# Design review: a nanobody against Q9YBD5

The surface that the binder covered on the target, the protein with UniProt accession Q9YBD5, was a patchwork of helices, loops and a short stretch of strand. It offered small hydrophobic patches among acidic and basic side chains. The structures and binding outcomes described here were all computed predictions, and none was measured in an assay.

Target sequence: MEGEGLLVRKIRSGVVIDHIPPGRAFTMLKALGLLPPRGYRWRIAVVINAESSKLGRKDILKIEGYKPRQRDLEVLGIIAPGATFNVIEDYKVVEKVKLKLPEESQGVLRCPNPTCITRKEREKAVSKMVLVSQDPPAYRCVYCGTTVMGDEIHDLISP

Starting nanobody (VHH, 119 residues): EVQLVESGGGVVQPGGSLRLSCAASGFIFSEYAMSWVRQAPGKGPEWVSSIYSSGGRTLYADSVKGRFTISRDNSKNTLYLQMNSLRPEDTALYYCAKDFYKWEHFSRSSQGTLVTVSS

Here is the predicted structure of the unmutated complex.
């Protein structure tokens, strides 16, 4: 399956995220801050439910011109551990990273407990969530002990 | 472009019920948790309730637990708050908000819907 069927044109520069479990491409765009209206600044291609030799089915995300930030690997690793993050320059992959669940999240995953000290603006405490299970994914707040798991974790990603 | 339009407020007697609605547009509603926040005259905003994007889990302030029920219909891009056993201290302007409660999200967006509980 070389060339991936080229459902979408190759990009000159930016990011291509491949091997995304089906149904998570828009969640990734949300987590990157690229859903409408902000997303209209970039040329974005979203492929949903493509064939995948690794997964059976996958989503693919291509974001032309996007310059990846350090936190992007953490954010996207939370959403789609095992997916492939490609940095593209001059139509070539210049960096390739396999996404994984971070062992810790500081300031990226917010605690959902409304009484947690990290939810109080006057306290200035930065959220810290630690990984307690890979499958299903689960994180625990170090301050109040609240645990979240599965797809609900995706709602906790700070913009 | 993001629009949140609240409705369903009104004047009720203590012990009465109201159902608030929040119609959402300009974003992919099913990808976001949603919250209700209220602001009584002369007071700061008070978080009331939140619901995860899937509708699978809900959170409530202690002051409203057992009386209020948050829900959502992702096919209609609509958030709801069923308010039962209303008390005078529930009198406030009610807003919906995209995401879990954050102070800065409420300082500009919508008009809200007024709930007055008068004895």
């Amino acid at each position: 399956m070389e060339g991936e069927g080229l459902l979408v044109r190759k990009i000159r520069s930016g990011v291509v995220i491949d091997h995304i479990p089906p149904g998570r491409a828009f969640t990734m765009l949300k987590a990157l801050g690229l859903l409408p209206p902000r997303g209209y600044r970039w040329r974005i291609a979203v492929v949903i439910n493509a064939e995948s030799s690794k997964l059976g089915r996958k989503d693919i995300l291509k974001i032309e011109g996007y310059k990846p930030r350090q936190r992007d690997l953490e954010v996207l690793g939370i959403i789609a551990p095992g997916a492939t993050f490609n940095v593209i320059e001059d139509y070539k992959v210049v960096e390739k990273v396999k996404l994984k669940l971070p062992e810790e999240s500081q300031g990226v995953l917010r605690c959902p407990n409304p009484t947690c000290i990290t939810r109080k603006e006057r306290e200035k405490a930065v959220s810290k969530m630690v990984l307690v299970s890979q499958d299903p994914p689960a994180y625990r707040c170090v301050y109040c002990g609240t645990t979240v798991m599965g797809d609900e974790i995706h709602d906790l990603i700070s913009p | 472009e993001v629009q949140l339009v609240e409705s369903g407020g009104g004047v009720v007697q203590p012990g009465g019920s109201l159902r608030l609605s929040c119609a959402a547009s300009g974003f992919i509603f099913s990808e976001y948790a949603m919250s209700w926040v209220r602001q009584a005259p002369g007071k700061g905003p008070e978080w009331v309730s939140s619901i995860y994007s899937s509708g699978g889990r809900t959170l409530y302030a202690d002051s409203v637990k057992g009386r209020f029920t948050i829900s959502r219909d992702n096919s209609k891009n609509t958030l709801y708050l069923q308010m039962n056993s209303l008390r005078p201290e529930d009198t406030a302007l009610y807003y919906c908000a995209k995401d879990f409660y954050k102070w800065e999200h409420f300082s500009r967006s919508s008009q809200g819907t007024l709930v007055t509980v008068s004895s």

Residues are numbered sequentially along each chain, not by an antibody scheme. In the starting model, binder Ile28, Glu31 and Tyr32 lay against target Phe26, Thr27, Lys30 and Leu35. Binder Ala33, Tyr52, Ser53 and Arg57 covered the target's acidic Glu152 and Asp155, and binder Trp47 rested on target Pro114. From the third binding loop, Asp99 paired with target Arg110, Phe100 met target Asp155 and Leu156, and the Tyr101 backbone hydrogen-bonded to target Arg119.

Each variant was made from the working design, the best binder up to that point, and compared with it.

## 1. Lys102 to Asn

With Lys102 changed to Asn, the binder ended up probably binding worse in the prediction, and the starting design was retained. The lysine had no steady partner, whereas Asn102 lay against target Arg119 and hydrogen-bonded to its backbone. Binder Glu31 and Phe100 also gained hydrogen bonds. These added contacts did not explain the apparent decline.

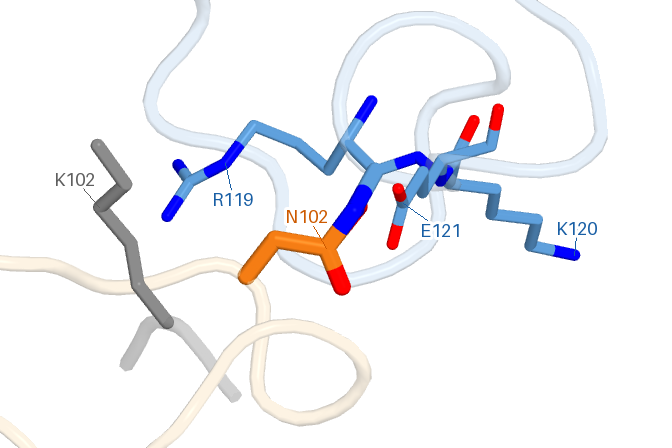
Lys102 to Asn, with the old binder laid onto the new pose, the old side chain gray, the new one orange, and target Arg119, Lys120 and Glu121 blue. Each close-up shows one of several predicted models, with close polar atoms joined by dashes; only those that persist from model to model count as bonds in the text.

## 2. Phe106 to His, Ser107 to Asp

The binder bearing Phe106 to His and Ser107 to Asp was predicted to stick far worse than the working design, and both edits were dropped. Neither original residue had touched the target consistently, yet the variant could not be placed with confidence. The contacts offered no explanation, and neither edit could be blamed alone.

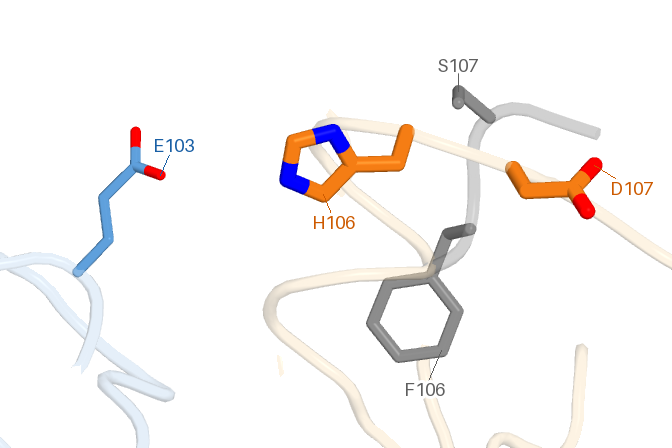
Phe106 to His and Ser107 to Asp, with target Glu103 and the old binder laid onto the new pose.

## 3. Tyr101 to Gln

The computed verdict on Tyr101 to Gln was that it was probably detrimental, so tyrosine stayed. The hydrogen bond to target Arg119 survived, as suited a bond made through the binder's backbone. Elsewhere, binder Glu31 lost its contact with target Phe26, while binder Tyr52, Phe100 and Lys102 gained contacts with target Leu156, Arg110 and Glu121, respectively. The aromatic ring may have helped shape the loop, but these mixed changes did not establish a cause.

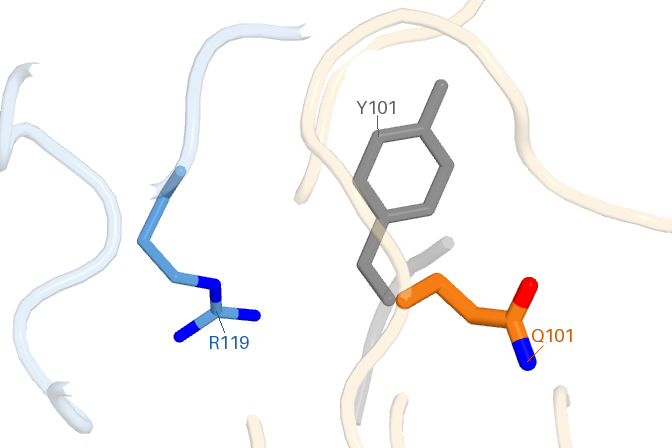
Tyr101 to Gln, shown with target Arg119.

## 4. Ile28 to Trp, Phe106 to His

The variant with Ile28 to Trp and Phe106 to His was predicted to bind more tightly, and it became the working design. Ile28 had reached only target Leu35, while the broader tryptophan ring covered target Phe26 as well. Binder position 106 had no steady contact before or after. Fuller coverage of the hydrophobic patch was a plausible source of the gain, although the edits were not tested separately.

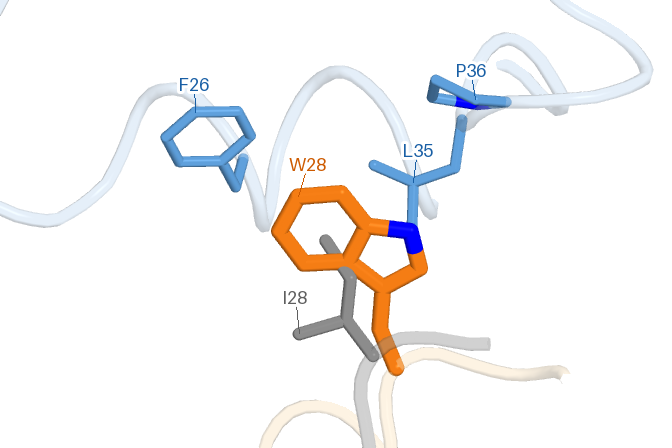
Ile28 to Trp, shown with target Phe26, Leu35 and Pro36.

## 5. Tyr52 to Lys, Asp99 to Tyr, Tyr101 to Trp

Once Tyr52 to Lys, Asp99 to Tyr and Tyr101 to Trp were introduced, modelled binding became far looser, and the variant was set aside. No reliable pose emerged. In the working design, Tyr52 had rested on target Glu152 and Asp155, and Asp99 had formed a salt bridge with target Arg110. Tyr101 had by then settled against target Arg110 and Arg119, hydrogen-bonding to the former's backbone. Disturbing the acidic and basic patches together may have been more than the interface could absorb.

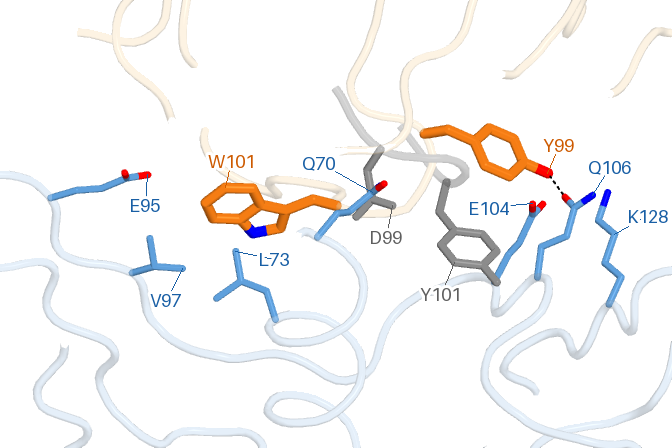
Tyr101 to Trp and Asp99 to Tyr, with target residues including Gln70, Leu73, Glu95 and Val97, and the old binder laid onto the new pose.

## 6. Glu31 to Thr, Glu104 to Tyr

As for Glu31 to Thr with Glu104 to Tyr, the binder ended up with weaker predicted binding, and both glutamates were kept. The shorter Thr31 preserved the backbone hydrogen bond to target Lys30 but no longer engaged target Thr27. Tyr104 lay against target Glu121, giving up the glutamate's salt bridge to target Arg119. Binder Lys102 also came close to target Arg110, putting like charges together. Either lost interaction, or that repulsion, could have contributed.

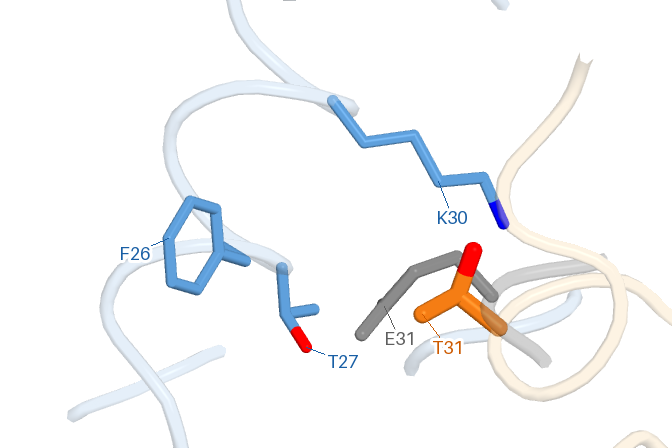
Glu31 to Thr, shown with target Phe26, Thr27 and Lys30.

## 7. Lys102 to Ser, Trp103 to Tyr, His106 to Phe

The binder bearing Lys102 to Ser, Trp103 to Tyr and His106 to Phe was expected to stick about as well as the working design, which stayed unchanged. Trp103 had leaned on target Pro114 and Arg119, whereas Tyr103 met target Glu121. Binder positions 102 and 106 remained without steady partners, and binder Trp28 extended to target Pro36. The Trp103 contacts seemed replaceable, unless the other changes had offset their loss.

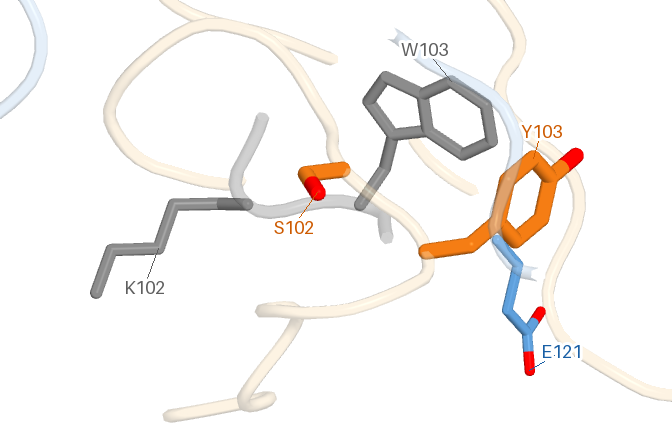
Trp103 to Tyr and Lys102 to Ser, with target Glu121 and the old binder laid onto the new pose.

## 8. Lys102 to Ser, His105 to Lys, Ser107 to Asp

The computed verdict on Lys102 to Ser, His105 to Lys and Ser107 to Asp was beneficial, and all three were carried forward. None of these positions held a lasting contact before or after, so direct interactions did not explain the gain. An effect on the third loop's shape or charge distribution was possible. The working design now contained both His106 and Asp107, the pair that had fared so poorly in variant 2, suggesting that their effect depended on the surrounding sequence.

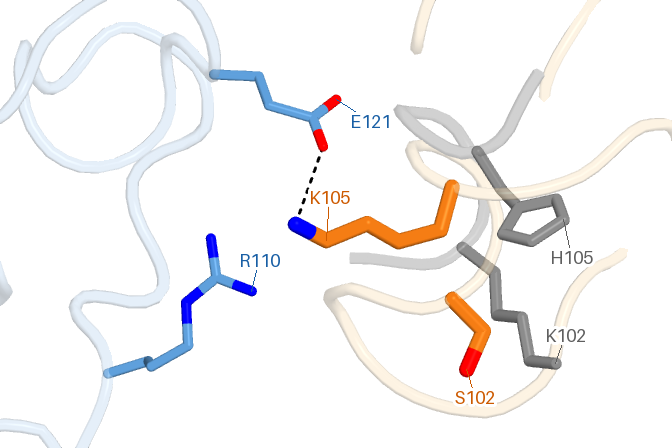
His105 to Lys and Lys102 to Ser, shown with target Arg110 and Glu121.

## 9. Ser102 to Asn

The Ser102 to Asn variant was predicted to bind less tightly, so serine remained. Asn102 only grazed target Arg119, but its neighbours' contacts shifted. Binder Phe100 lost its contact with target Pro112 and its backbone hydrogen bond to target Arg119, and binder Tyr101 lost its bond to the backbone of target Arg110. New contacts, including a salt bridge from binder Asp99 to that arginine, apparently did not compensate. Together with the probable decline in variant 1, this suggested that asparagine suited the position poorly.

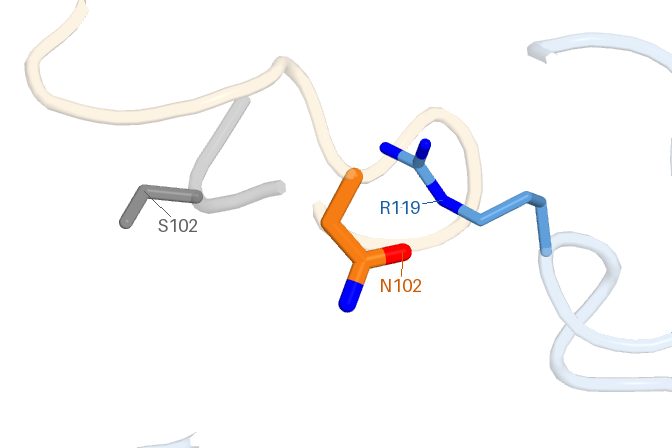
Ser102 to Asn, with target Arg119 and the old binder laid onto the new pose.

## 10. Trp28 to Phe, Phe100 to Ile, Tyr101 to Lys, Glu104 to Asp

Once Trp28 to Phe, Phe100 to Ile, Tyr101 to Lys and Glu104 to Asp were made, predicted binding was far looser, and none was kept. The smaller Phe28 missed target Pro36. Ile100 made backbone hydrogen bonds but lost the phenylalanine's packing against target Pro112, Asp155 and Leu156. Lys101 gave up the tyrosine's packing against target Arg110, Arg119 and Leu156, and brought a positive charge to a basic region.

Asp104, though still acidic, paired with target Arg122 instead of Arg110 and Arg119. The combined result suggested that aromatic surface and side-chain reach both mattered, without isolating either.

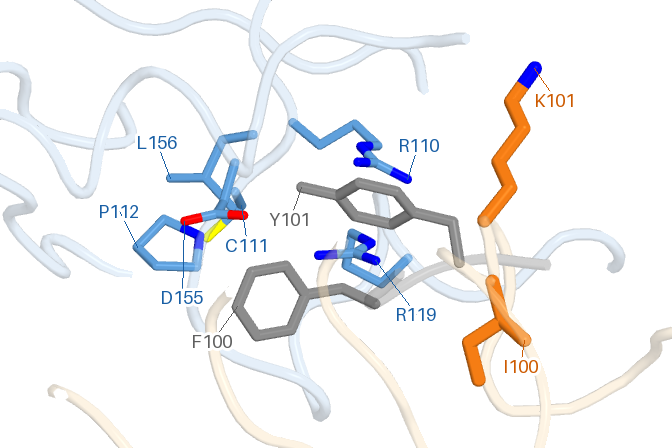
Tyr101 to Lys and Phe100 to Ile, shown with target Arg110, Cys111, Pro112, Arg119, Asp155 and Leu156.

## 11. Tyr32 to Thr, Ala33 to Asn, Tyr52 to Arg, Ser54 to Asn

With Tyr32 to Thr, Ala33 to Asn, Tyr52 to Arg and Ser54 to Asn, the binder ended up far worse in predicted binding, and the working design stood. The variant's placement was too uncertain to interpret. Previously, Tyr32 had covered target Lys30, Ala33 had fitted against target Asp155, and Tyr52 had spanned target Val148, Glu152 and Asp155. Ser54 had only brushed target Glu152.

As in variant 5, a positive residue replaced Tyr52 in a failing combination, despite the acidic surface nearby. The ring's fit may have mattered more than opposite charge, though other edits clouded both comparisons.

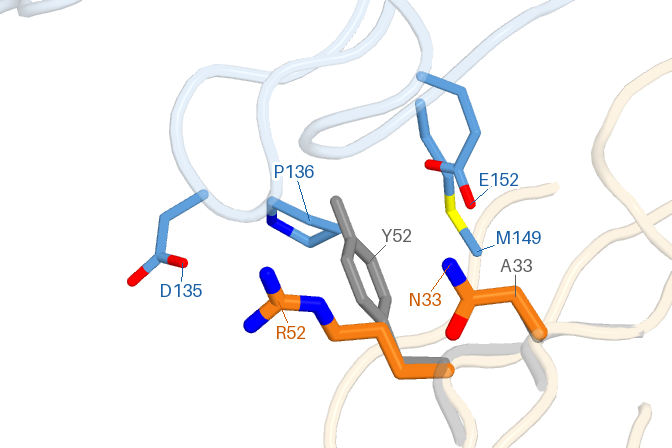
Tyr52 to Arg and Ala33 to Asn, with target Asp135, Pro136, Met149 and Glu152, and the old binder laid onto the new pose.

## 12. Ser54 to Asn, Gly55 to Ser, Leu59 to Met, Arg108 to Trp

The binder bearing Ser54 to Asn, Gly55 to Ser, Leu59 to Met and Arg108 to Trp was predicted to stick better and became the working design. Ser55 touched and hydrogen-bonded to target Glu152, where glycine had made no steady contact. The longer, flexible Met59 settled against target Pro112, which leucine had scarcely reached. Asn54 and Trp108 had no consistent partners, and binder Arg57 lost its packing against target Glu152 while keeping the salt bridge. Ser55 and Met59 offered the most direct explanation, but the gain belonged to the group.

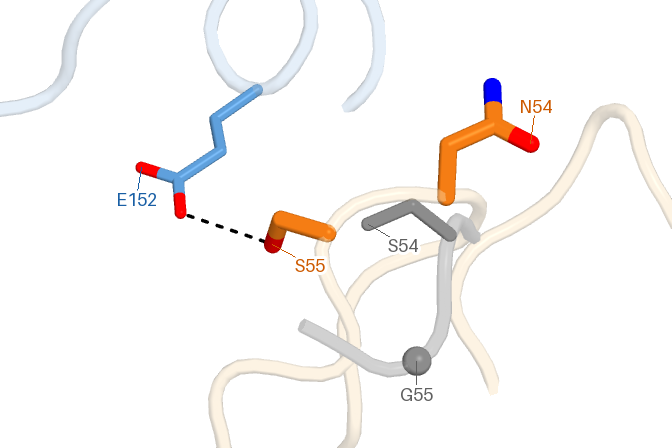
Gly55 to Ser and Ser54 to Asn, with target Glu152 and the old binder laid onto the new pose.

## 13. Trp28 to Val, Glu31 to Tyr, Arg57 to Tyr

The computed verdict on Trp28 to Val, Glu31 to Tyr and Arg57 to Tyr was strongly detrimental, and the edits were discarded. The variant found no dependable pose. It lacked the large ring that had covered target Phe26, Leu35 and Pro36, and the glutamate that had bonded to target Thr27. It also lacked the arginine that had engaged target Glu152 and the backbone of target Thr147. Removing several anchors at once plausibly accounted for the size of the loss.

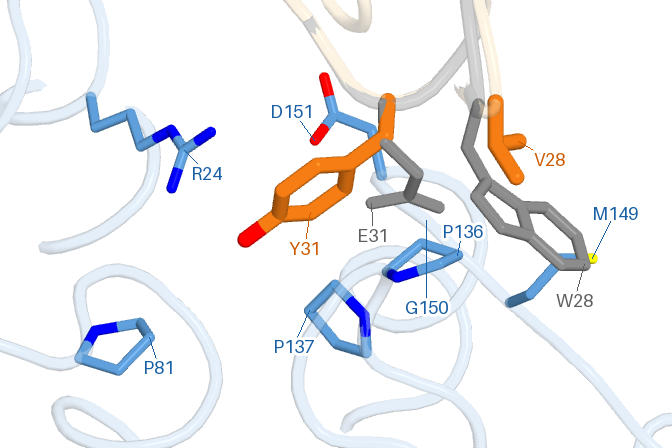
Glu31 to Tyr and Trp28 to Val, with target residues including Arg24, Pro81, Pro136 and Met149, and the old binder laid onto the new pose.

## 14. Glu31 to Gln, Ser53 to His, Glu104 to Trp

The variant with Glu31 to Gln, Ser53 to His and Glu104 to Trp was predicted to bind far less tightly and was not kept. It could not be positioned reliably, leaving only the earlier contacts as a guide. Glu31 had bonded to target Thr27, and Ser53 had held target Asp155 through both backbone and side chain, in a space where histidine might not fit. Tryptophan could not replace the salt bridges from binder Glu104 to target Arg110 and Arg119. Each edit's share of the loss remained unknown.

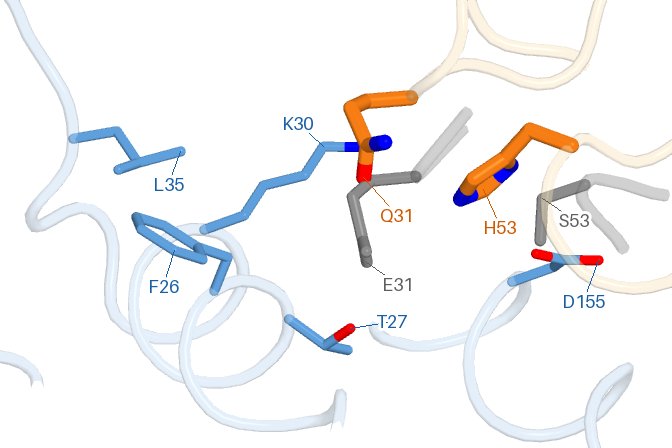
Glu31 to Gln and Ser53 to His, shown with target Phe26, Thr27, Lys30, Leu35 and Asp155.

## The design and its target

Variant 12 was the best overall, with a confidently modelled interface and far better predicted binding than the start. It carried Ile28 to Trp, Ser54 to Asn, Gly55 to Ser, Leu59 to Met, Lys102 to Ser, His105 to Lys, Phe106 to His, Ser107 to Asp and Arg108 to Trp.

Final sequence: EVQLVESGGGVVQPGGSLRLSCAASGFWFSEYAMSWVRQAPGKGPEWVSSIYSNSGRTMYADSVKGRFTISRDNSKNTLYLQMNSLRPEDTALYYCAKDFYSWEKHDWSSQGTLVTVSS

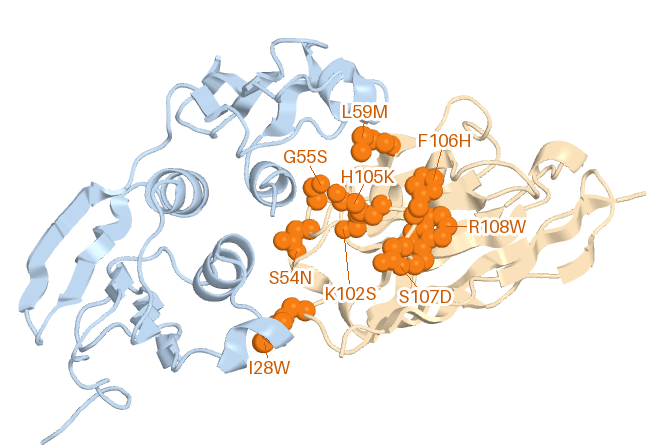
The whole final complex, with the target pale blue, the binder pale orange and side chains that differ from the start as orange spheres.

The predictions favored aromatic side chains across this site. Binder Trp28 covered the target's Phe26, Leu35 and Pro36 patch, and binder Tyr52 lay over target Glu152 and Asp155. Binder Phe100 and Tyr101 together covered target Pro112, Leu156, Arg110 and Arg119. Binder Trp47 and Met59 added hydrophobic contact with the target's loop prolines.

They also favored matching polar partners: small hydroxyl side chains at binder positions 53 and 55 for target Asp155 and Glu152, and arginine at 57 for the latter. Glutamate was preferred at binder position 31 for target Thr27, and at 104 for the two target arginines. Most of these preferences were inferred from grouped edits.

The predictions argued against asparagine at binder position 102, probably against glutamine at 101, and against combinations that replaced interface aromatics with positive residues or removed several anchors together. Extra hydrogen bonds did not guarantee better predicted binding, and positions without target contacts were not automatically safe to edit.